# A nanobody interface on a Limnohabitans lipocalin-like protein

The target is a lipocalin-like domain-containing protein from an unclassified Limnohabitans, and the sequence used may be just one domain of it. The site is a set of strands carrying both acidic and nonpolar side chains, flanked by loops.

Target sequence: MKPLIKPFGRRPAMLLLSLALTGCNLALSPPDCPPGQLLGADKLLGHWTVQLAGAAQPWALSLSPHPEHQGSLRGELRQGDQRYPVVADLEGREFTMEESHDGQRIAATWLGTAVHGHCGRWVQGERVVTNQAAEGFSMRRAP

Starting nanobody (VHH): EVQLVESGGGVVQPGGSLRLSCVASRISISLMAMAWYRQTPGNQRDWLATIRATGKKFYADSVKGRFTVSRDNAKNTVYLQMNSLRPEDTALYYCRDIFLTYWGQGTLVTVSS

A model of the two together, with the target as the first chain:
Amino acid sequence: MKPLIKPFGRRPAMLLLSLALTGCNLALSPPDCPPGQLLGADKLLGHWTVQLAGAAQPWALSLSPHPEHQGSLRGELRQGDQRYPVVADLEGREFTMEESHDGQRIAATWLGTAVHGHCGRWVQGERVVTNQAAEGFSMRRAP
Amino acid sequence: EVQLVESGGGVVQPGGSLRLSCVASRISISLMAMAWYRQTPGNQRDWLATIRATGKKFYADSVKGRFTVSRDNAKNTVYLQMNSLRPEDTALYYCRDIFLTYWGQGTLVTVSS
Repeated sequence: MKPLIKPFGRRPAMLLLSLALTGCNLALSPPDCPPGQLLGADKLLGHWTVQLAGAAQPWALSLSPHPEHQGSLRGELRQGDQRYPVVADLEGREFTMEESHDGQRIAATWLGTAVHGHCGRWVQGERVVTNQAAEGFSMRRAP
Repeated sequence: EVQLVESGGGVVQPGGSLRLSCVASRISISLMAMAWYRQTPGNQRDWLATIRATGKKFYADSVKGRFTVSRDNAKNTVYLQMNSLRPEDTALYYCRDIFLTYWGQGTLVTVSS
């Protein structure tokens, strides 16, 4: 019976691991990612890899400050060799982006959420082509 | 060819209100996101407000709380409701698409003290 207590003695290490997953792992979260913090649009600046549910290859997204609209972003969505202008915003965790193919009309609207606990480095939601069914997307920071 | 026509400008006393209209032709505004700008003589155009196709709205700090942008897709029109007007709001007001492709003609607002 006492040798079985030694395997159950390893249960305190497993309990500490479980406590570590609830406390220590959360306590070791990146310093710039407090739980429930609202994110600013500046967290979206730079380059992203975009995966659409129906696409075989990822798309690319580049975002920079909008030259005229304070607090908004402007950028380019790239599908292979095709380049589409976009305007995007992040308010709290709510991501919105409009995509144009002719530089005037909205061809698609992206509605998503910054995934909790990832400091705005992971956004997921739906891309809605005008008058068509929605398609799921996930986007993550590119190097 | 797409055309944007601003209207509703005029002379108003300080503290007064005006509602500007921007009517689009040859395109549905449901396919557009629209912004309002103003310009005083000798200065660059200043961005004031944006309304996205989703209905989401954004404002410059100088007008937040006083101006409201809205849209009526049935009338193919975007509005700028301007409240608590000040002499420094005197300007030529324009509407424009957010992709910076089209300018309207402008409508003059004068706030005379």

Numbering is sequential along each chain rather than by an antibody scheme. The target's strands present an acidic patch (D89, E91, E94 and E98) beside nonpolar P85 and V87, with loops at E68–S72 and G103–I106. All structures and binding effects described here are computed, and none has been measured. Each candidate makes one or two swaps in the baseline, the best binder so far, and is compared with it.

## CDR1 and CDR2 beside the target's H69 loop

The first candidate combines A35T in CDR1 with F58K in CDR2. A35 only grazes target H69, while F58 lies against target D89. Predicted affinity rises sharply, and the pair enters the baseline. T35 remains a marginal contact, but K58 forms a salt bridge with target D89 and a hydrogen bond to the backbone of target G71. An amine plausibly suits a carboxylate better than a phenyl ring does, although the gain cannot be assigned to either swap alone.

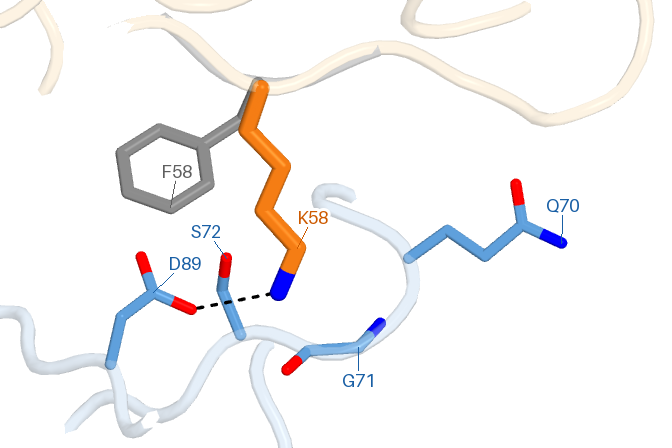
F58K near target G71 and D89, with the old binder laid onto the new pose; the old side chain is gray, the new one orange and target residues blue. These views use one predicted model apiece and draw its polar contacts as dashes; the text follows the consensus of the predictions, so the two can differ.

T35K replaces the threonine that brushes target H69. The calculation disfavors it, so T35 stays. K35 just reaches target S72, and the pose shifts: binder Y37 loses its hydrogen bond to target E68, and binder W47 leaves target H69 and Q70. The long lysine probably disturbs how the framework sits on this loop.

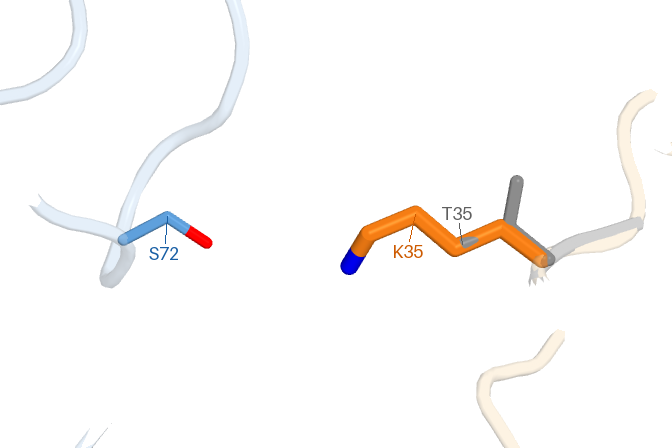
T35K beside target S72, with the old binder overlaid on the new pose.

## CDR1 and CDR2 around target I106 and the strands

L31G removes a CDR1 side chain that rests on target T130. Predicted affinity falls, and the leucine is retained. G31 makes a backbone-to-backbone hydrogen bond with target I106, but the T130 contact disappears, as does that between binder I98 and target H69. Lost packing and a more flexible loop may outweigh the hydrogen bond.

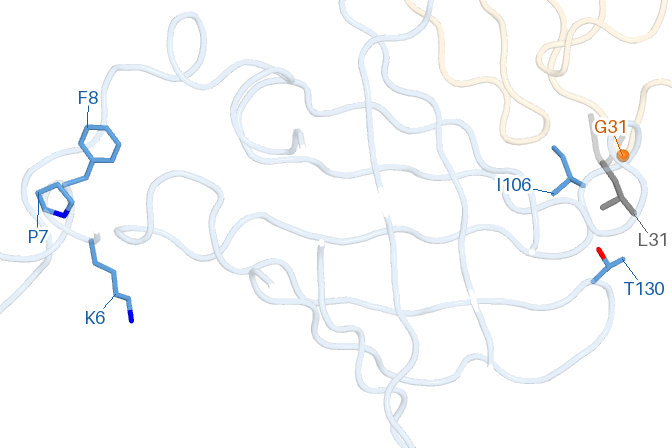
L31G with target I106 and T130.

The next candidate pairs R52S with A53Y in CDR2. R52 forms salt bridges with target D89 and E98 and a hydrogen bond with target T96, whereas A53 has no stable partner. By the model, this binder is much less likely to bind, and neither swap is kept. S52 makes no lasting contact, while Y53 lies on target T96 and T109 and hydrogen-bonds to the backbone of target W110. Losing the arginine's charge pairing is a likely cause, though the tyrosine may contribute.

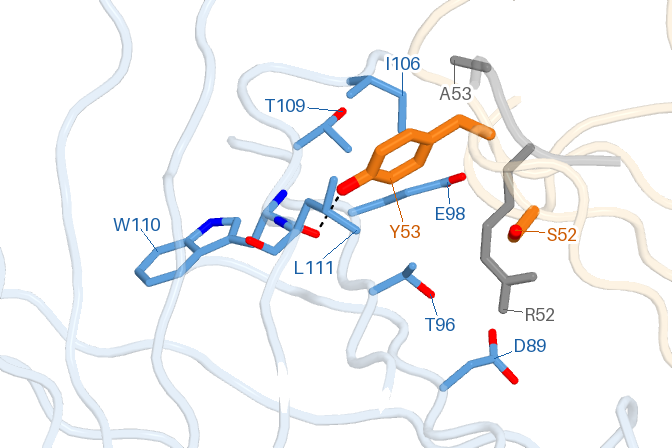
R52S and A53Y among target D89, T96, E98, T109 and W110.

S28M and M32I come together in CDR1, where S28 has no persistent target contact and M32 skims target I106. Predicted affinity decreases, leaving the baseline as it is. M28 finds no partner either, and I32 touches I106 just as lightly. Elsewhere, binder Y102 gains a hydrogen bond to target Q104, while binder I98 loses target H69. The contacts at the swapped positions do not explain the decline.

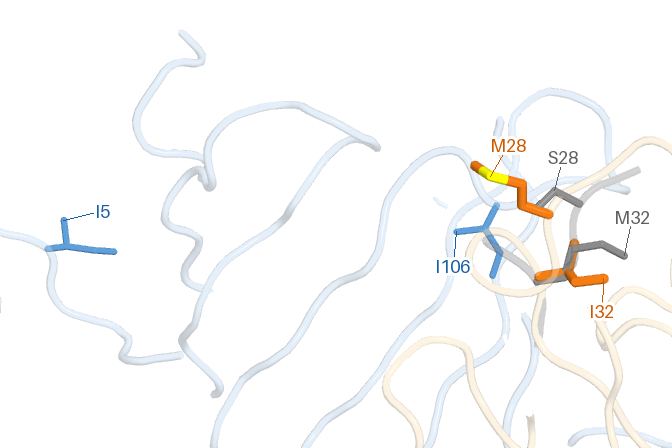
M32I and S28M with target I5 and I106.

Another candidate joins L31I to T35K, replacing the leucine on target T130 and the threonine near target H69. It is strongly disfavored by the calculation and is dropped. I31 meets target R105 and the backbone of target I106, and K35 hydrogen-bonds to target S72. Again the pose shifts and framework contacts with target E68 and Q70 are lost. Since T35K alone costs less, the beta-branched isoleucine seems to add a penalty, at least in this pairing.

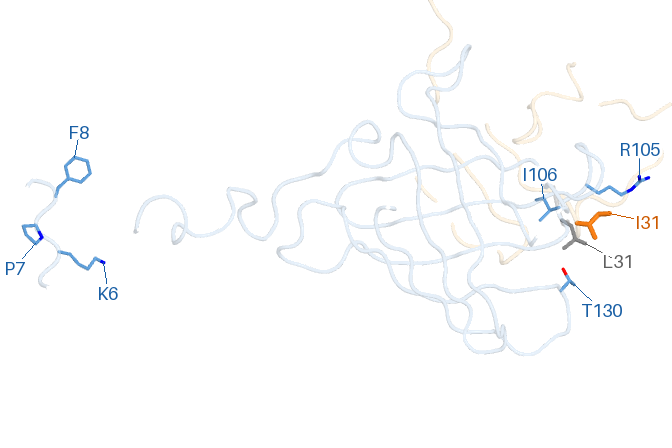
L31I near target R105, I106 and T130.

M32T puts a small polar residue where methionine lightly touches target I106. Predicted affinity is essentially unchanged, and M32 remains. T32 grazes target Q104 and I106, so one marginal contact appears to substitute for another.

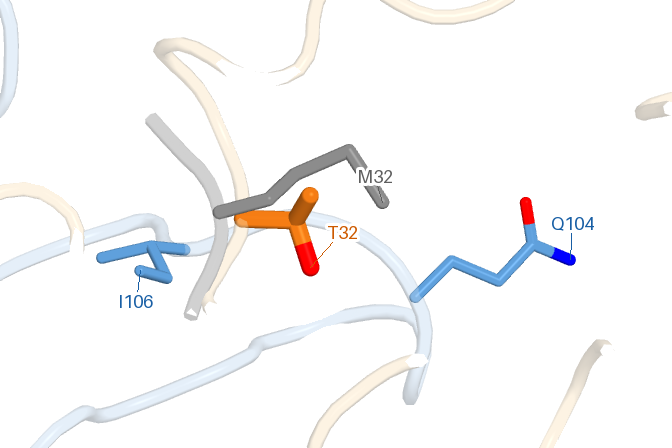
M32T beside target Q104 and I106.

## CDR3 and the flank of CDR2

In CDR3, I98F enlarges a residue that sits against target H69 and V87. The calculation has no clear preference, so the baseline keeps I98. The ring holds those contacts and extends to target S72, A88 and E98. However, binder R52 loses its salt bridge to target E98, and binder Y37 its hydrogen bond to target E68. The added packing may be offset by these polar losses.

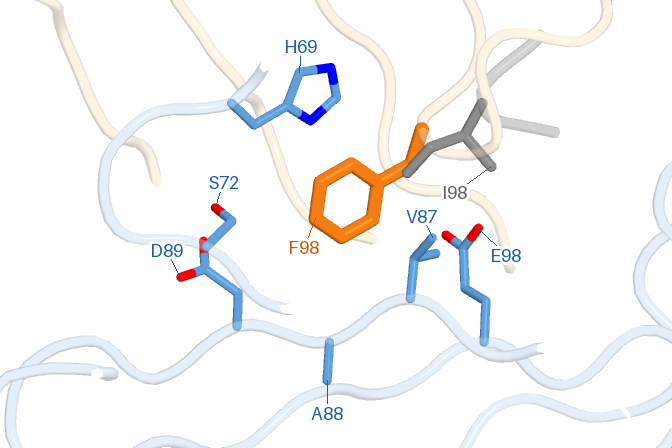
I98F among target H69, S72, V87, A88 and E98.

F99R replaces a ring that spreads across target P85, V86, V87, E98, S100, G103 and Q104. Predicted affinity falls steeply, and the swap is discarded. The model cannot place this candidate reliably, so its new contacts are unknown. A reasonable inference is that the partly nonpolar surface around target P85 and V87 is a poor home for a charged group.

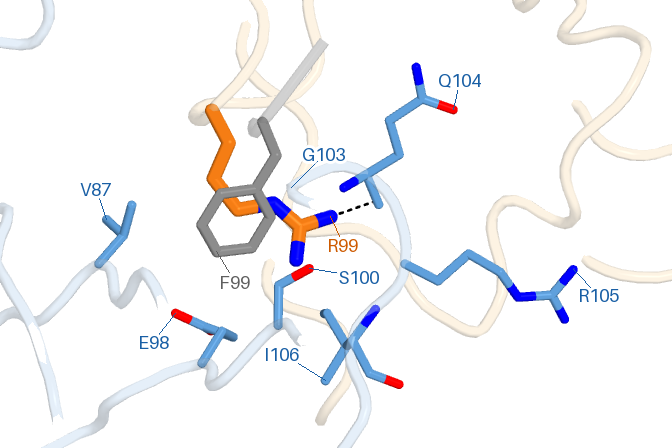
F99R with target V87, E98, S100 and the G103–I106 loop.

Back in CDR2, K58D reverses the charge of the lysine that engages target D89 and G71. The model makes this candidate less likely to bind, and K58 stays. In a shifted pose, D58 lies against target Q70, and binder K56 also loses its salt bridge to target E94. Aspartate cannot replace lysine as a hydrogen-bond donor and is probably repelled by target D89.

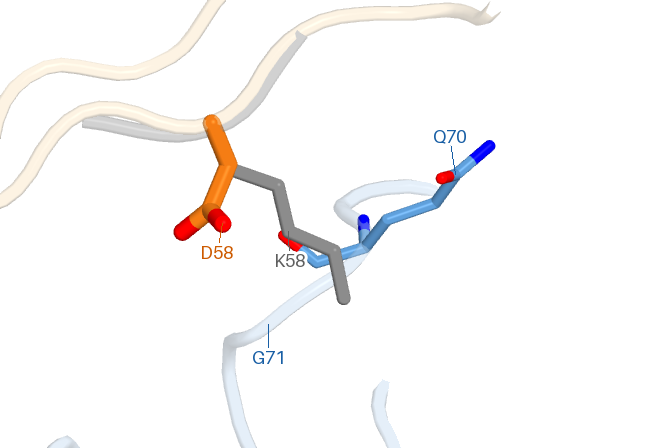
K58D near target Q70 and G71, with the old binder overlaid on the new pose.

L100S shortens a CDR3 residue that leans on target Q104. Predicted affinity increases greatly, and this candidate becomes the baseline. The serine hardly touches Q104, and the new contacts appear in CDR1: binder L31 makes a backbone hydrogen bond to target T109 and meets target V128, while binder M32 settles on target I106. A small polar residue may let the binder seat better beside this loop, though the local contact alone does not account for the gain.

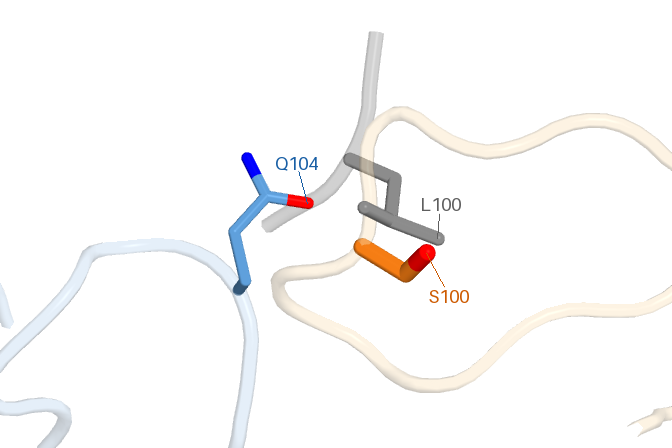
L100S beside target Q104.

F99M exchanges the aromatic ring for a flexible thioether. In the current baseline, F99 covers target P85–V87, E98–S100, Q104 and I106. The calculation favors the swap, and it is carried forward. M99 keeps target P85, V87, E98, S100 and I106, while binder T54 gains a hydrogen bond to target E94. Unlike arginine, methionine preserves the position's nonpolar character, and it may follow the surface more easily than a rigid ring.

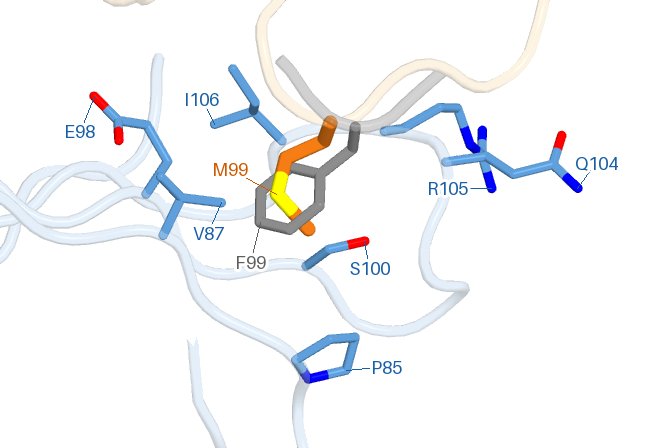
F99M among target P85, V87, E98, S100 and I106.

## The acidic strands and the edge of CDR3

A53K adds a positive charge at a CDR2 position with no consistent target contact. Predicted affinity decreases sharply, so A53 is kept. K53 reaches target I106 and makes a backbone hydrogen bond to target E98, but forms no salt bridge. Binder T54 loses its hydrogen bond to target E94, and binder R52 its packing against target T96. The extra bulk may unsettle its neighbors, which would also fit the candidate containing A53Y.

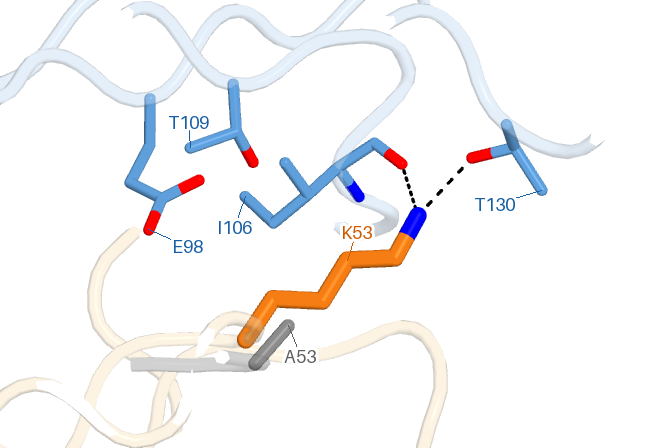
A53K near target E98, I106 and T109, with the old binder overlaid on the new pose.

T101D changes a CDR3 threonine in glancing contact with target G103 and Q104. The candidate is disfavored by the calculation, and the baseline holds. D101 still brushes Q104, and the contacts offer no clear explanation. Added negative charge near an acidic site is one possibility.

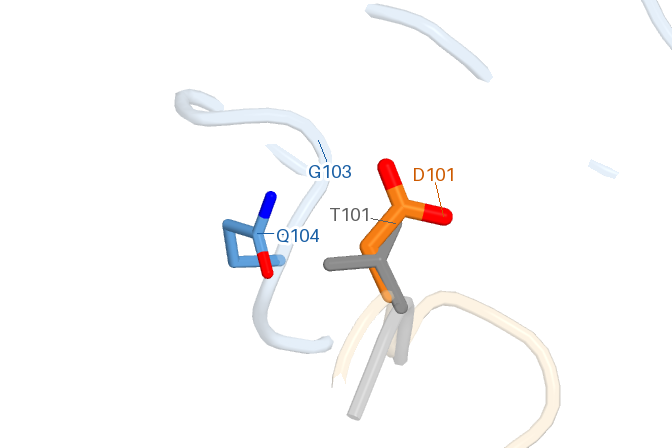
T101D beside target G103 and Q104.

R52G removes the CDR2 side chain that bridges target D89 and E98 and hydrogen-bonds to target T96. Predicted affinity falls by a large margin, and R52 stays. Glycine holds no target contact, and binder K58 no longer packs against target G71. Together with the candidate containing R52S, this single swap suggests that the arginine anchors CDR2 on the acidic patch, although glycine's flexibility may also matter.

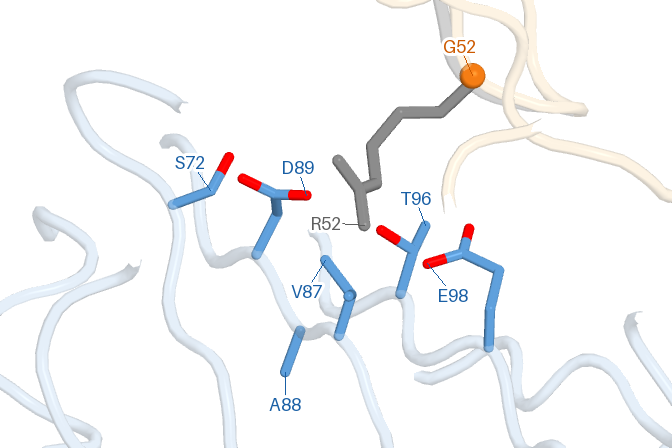
R52G with target D89, T96 and E98.

## The interface as a whole

The best design carries A35T, F58K, F99M and L100S. Its predicted affinity is far above that of the starting nanobody, and its interface is modelled with confidence.

Final sequence: EVQLVESGGGVVQPGGSLRLSCVASRISISLMAMTWYRQTPGNQRDWLATIRATGKKKYADSVKGRFTVSRDNAKNTVYLQMNSLRPEDTALYYCRDIMSTYWGQGTLVTVSS

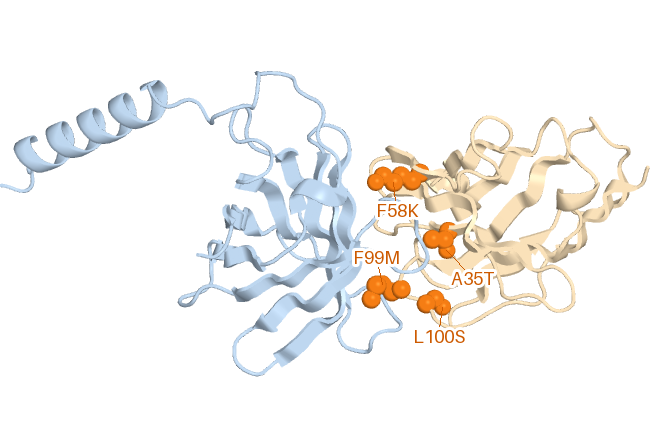
The final complex, with the target pale blue, the binder pale orange and side chains that differ from the start as orange spheres.

The predictions favor a binder that meets the acidic strands with well-placed positive charges: arginine at 52 for target D89 and E98, and lysine at 58 for target D89 and the G71 backbone. In CDR3 they favor nonpolar residues over target V87, with isoleucine or phenylalanine at 98 and methionine ahead of phenylalanine at 99, followed by serine rather than leucine at 100. Binder L31 supplies packing at the side of the site, while framework Y37 and W47, never varied here, hold the target's E68–Q70 stretch.

Positive charge does not help everywhere in the model, which argues against lysine at binder positions 35 and 53 and arginine at 99. The predictions favor keeping 35 and 53 small, and avoiding aspartate at 58 or 101 and glycine at 31 or 52.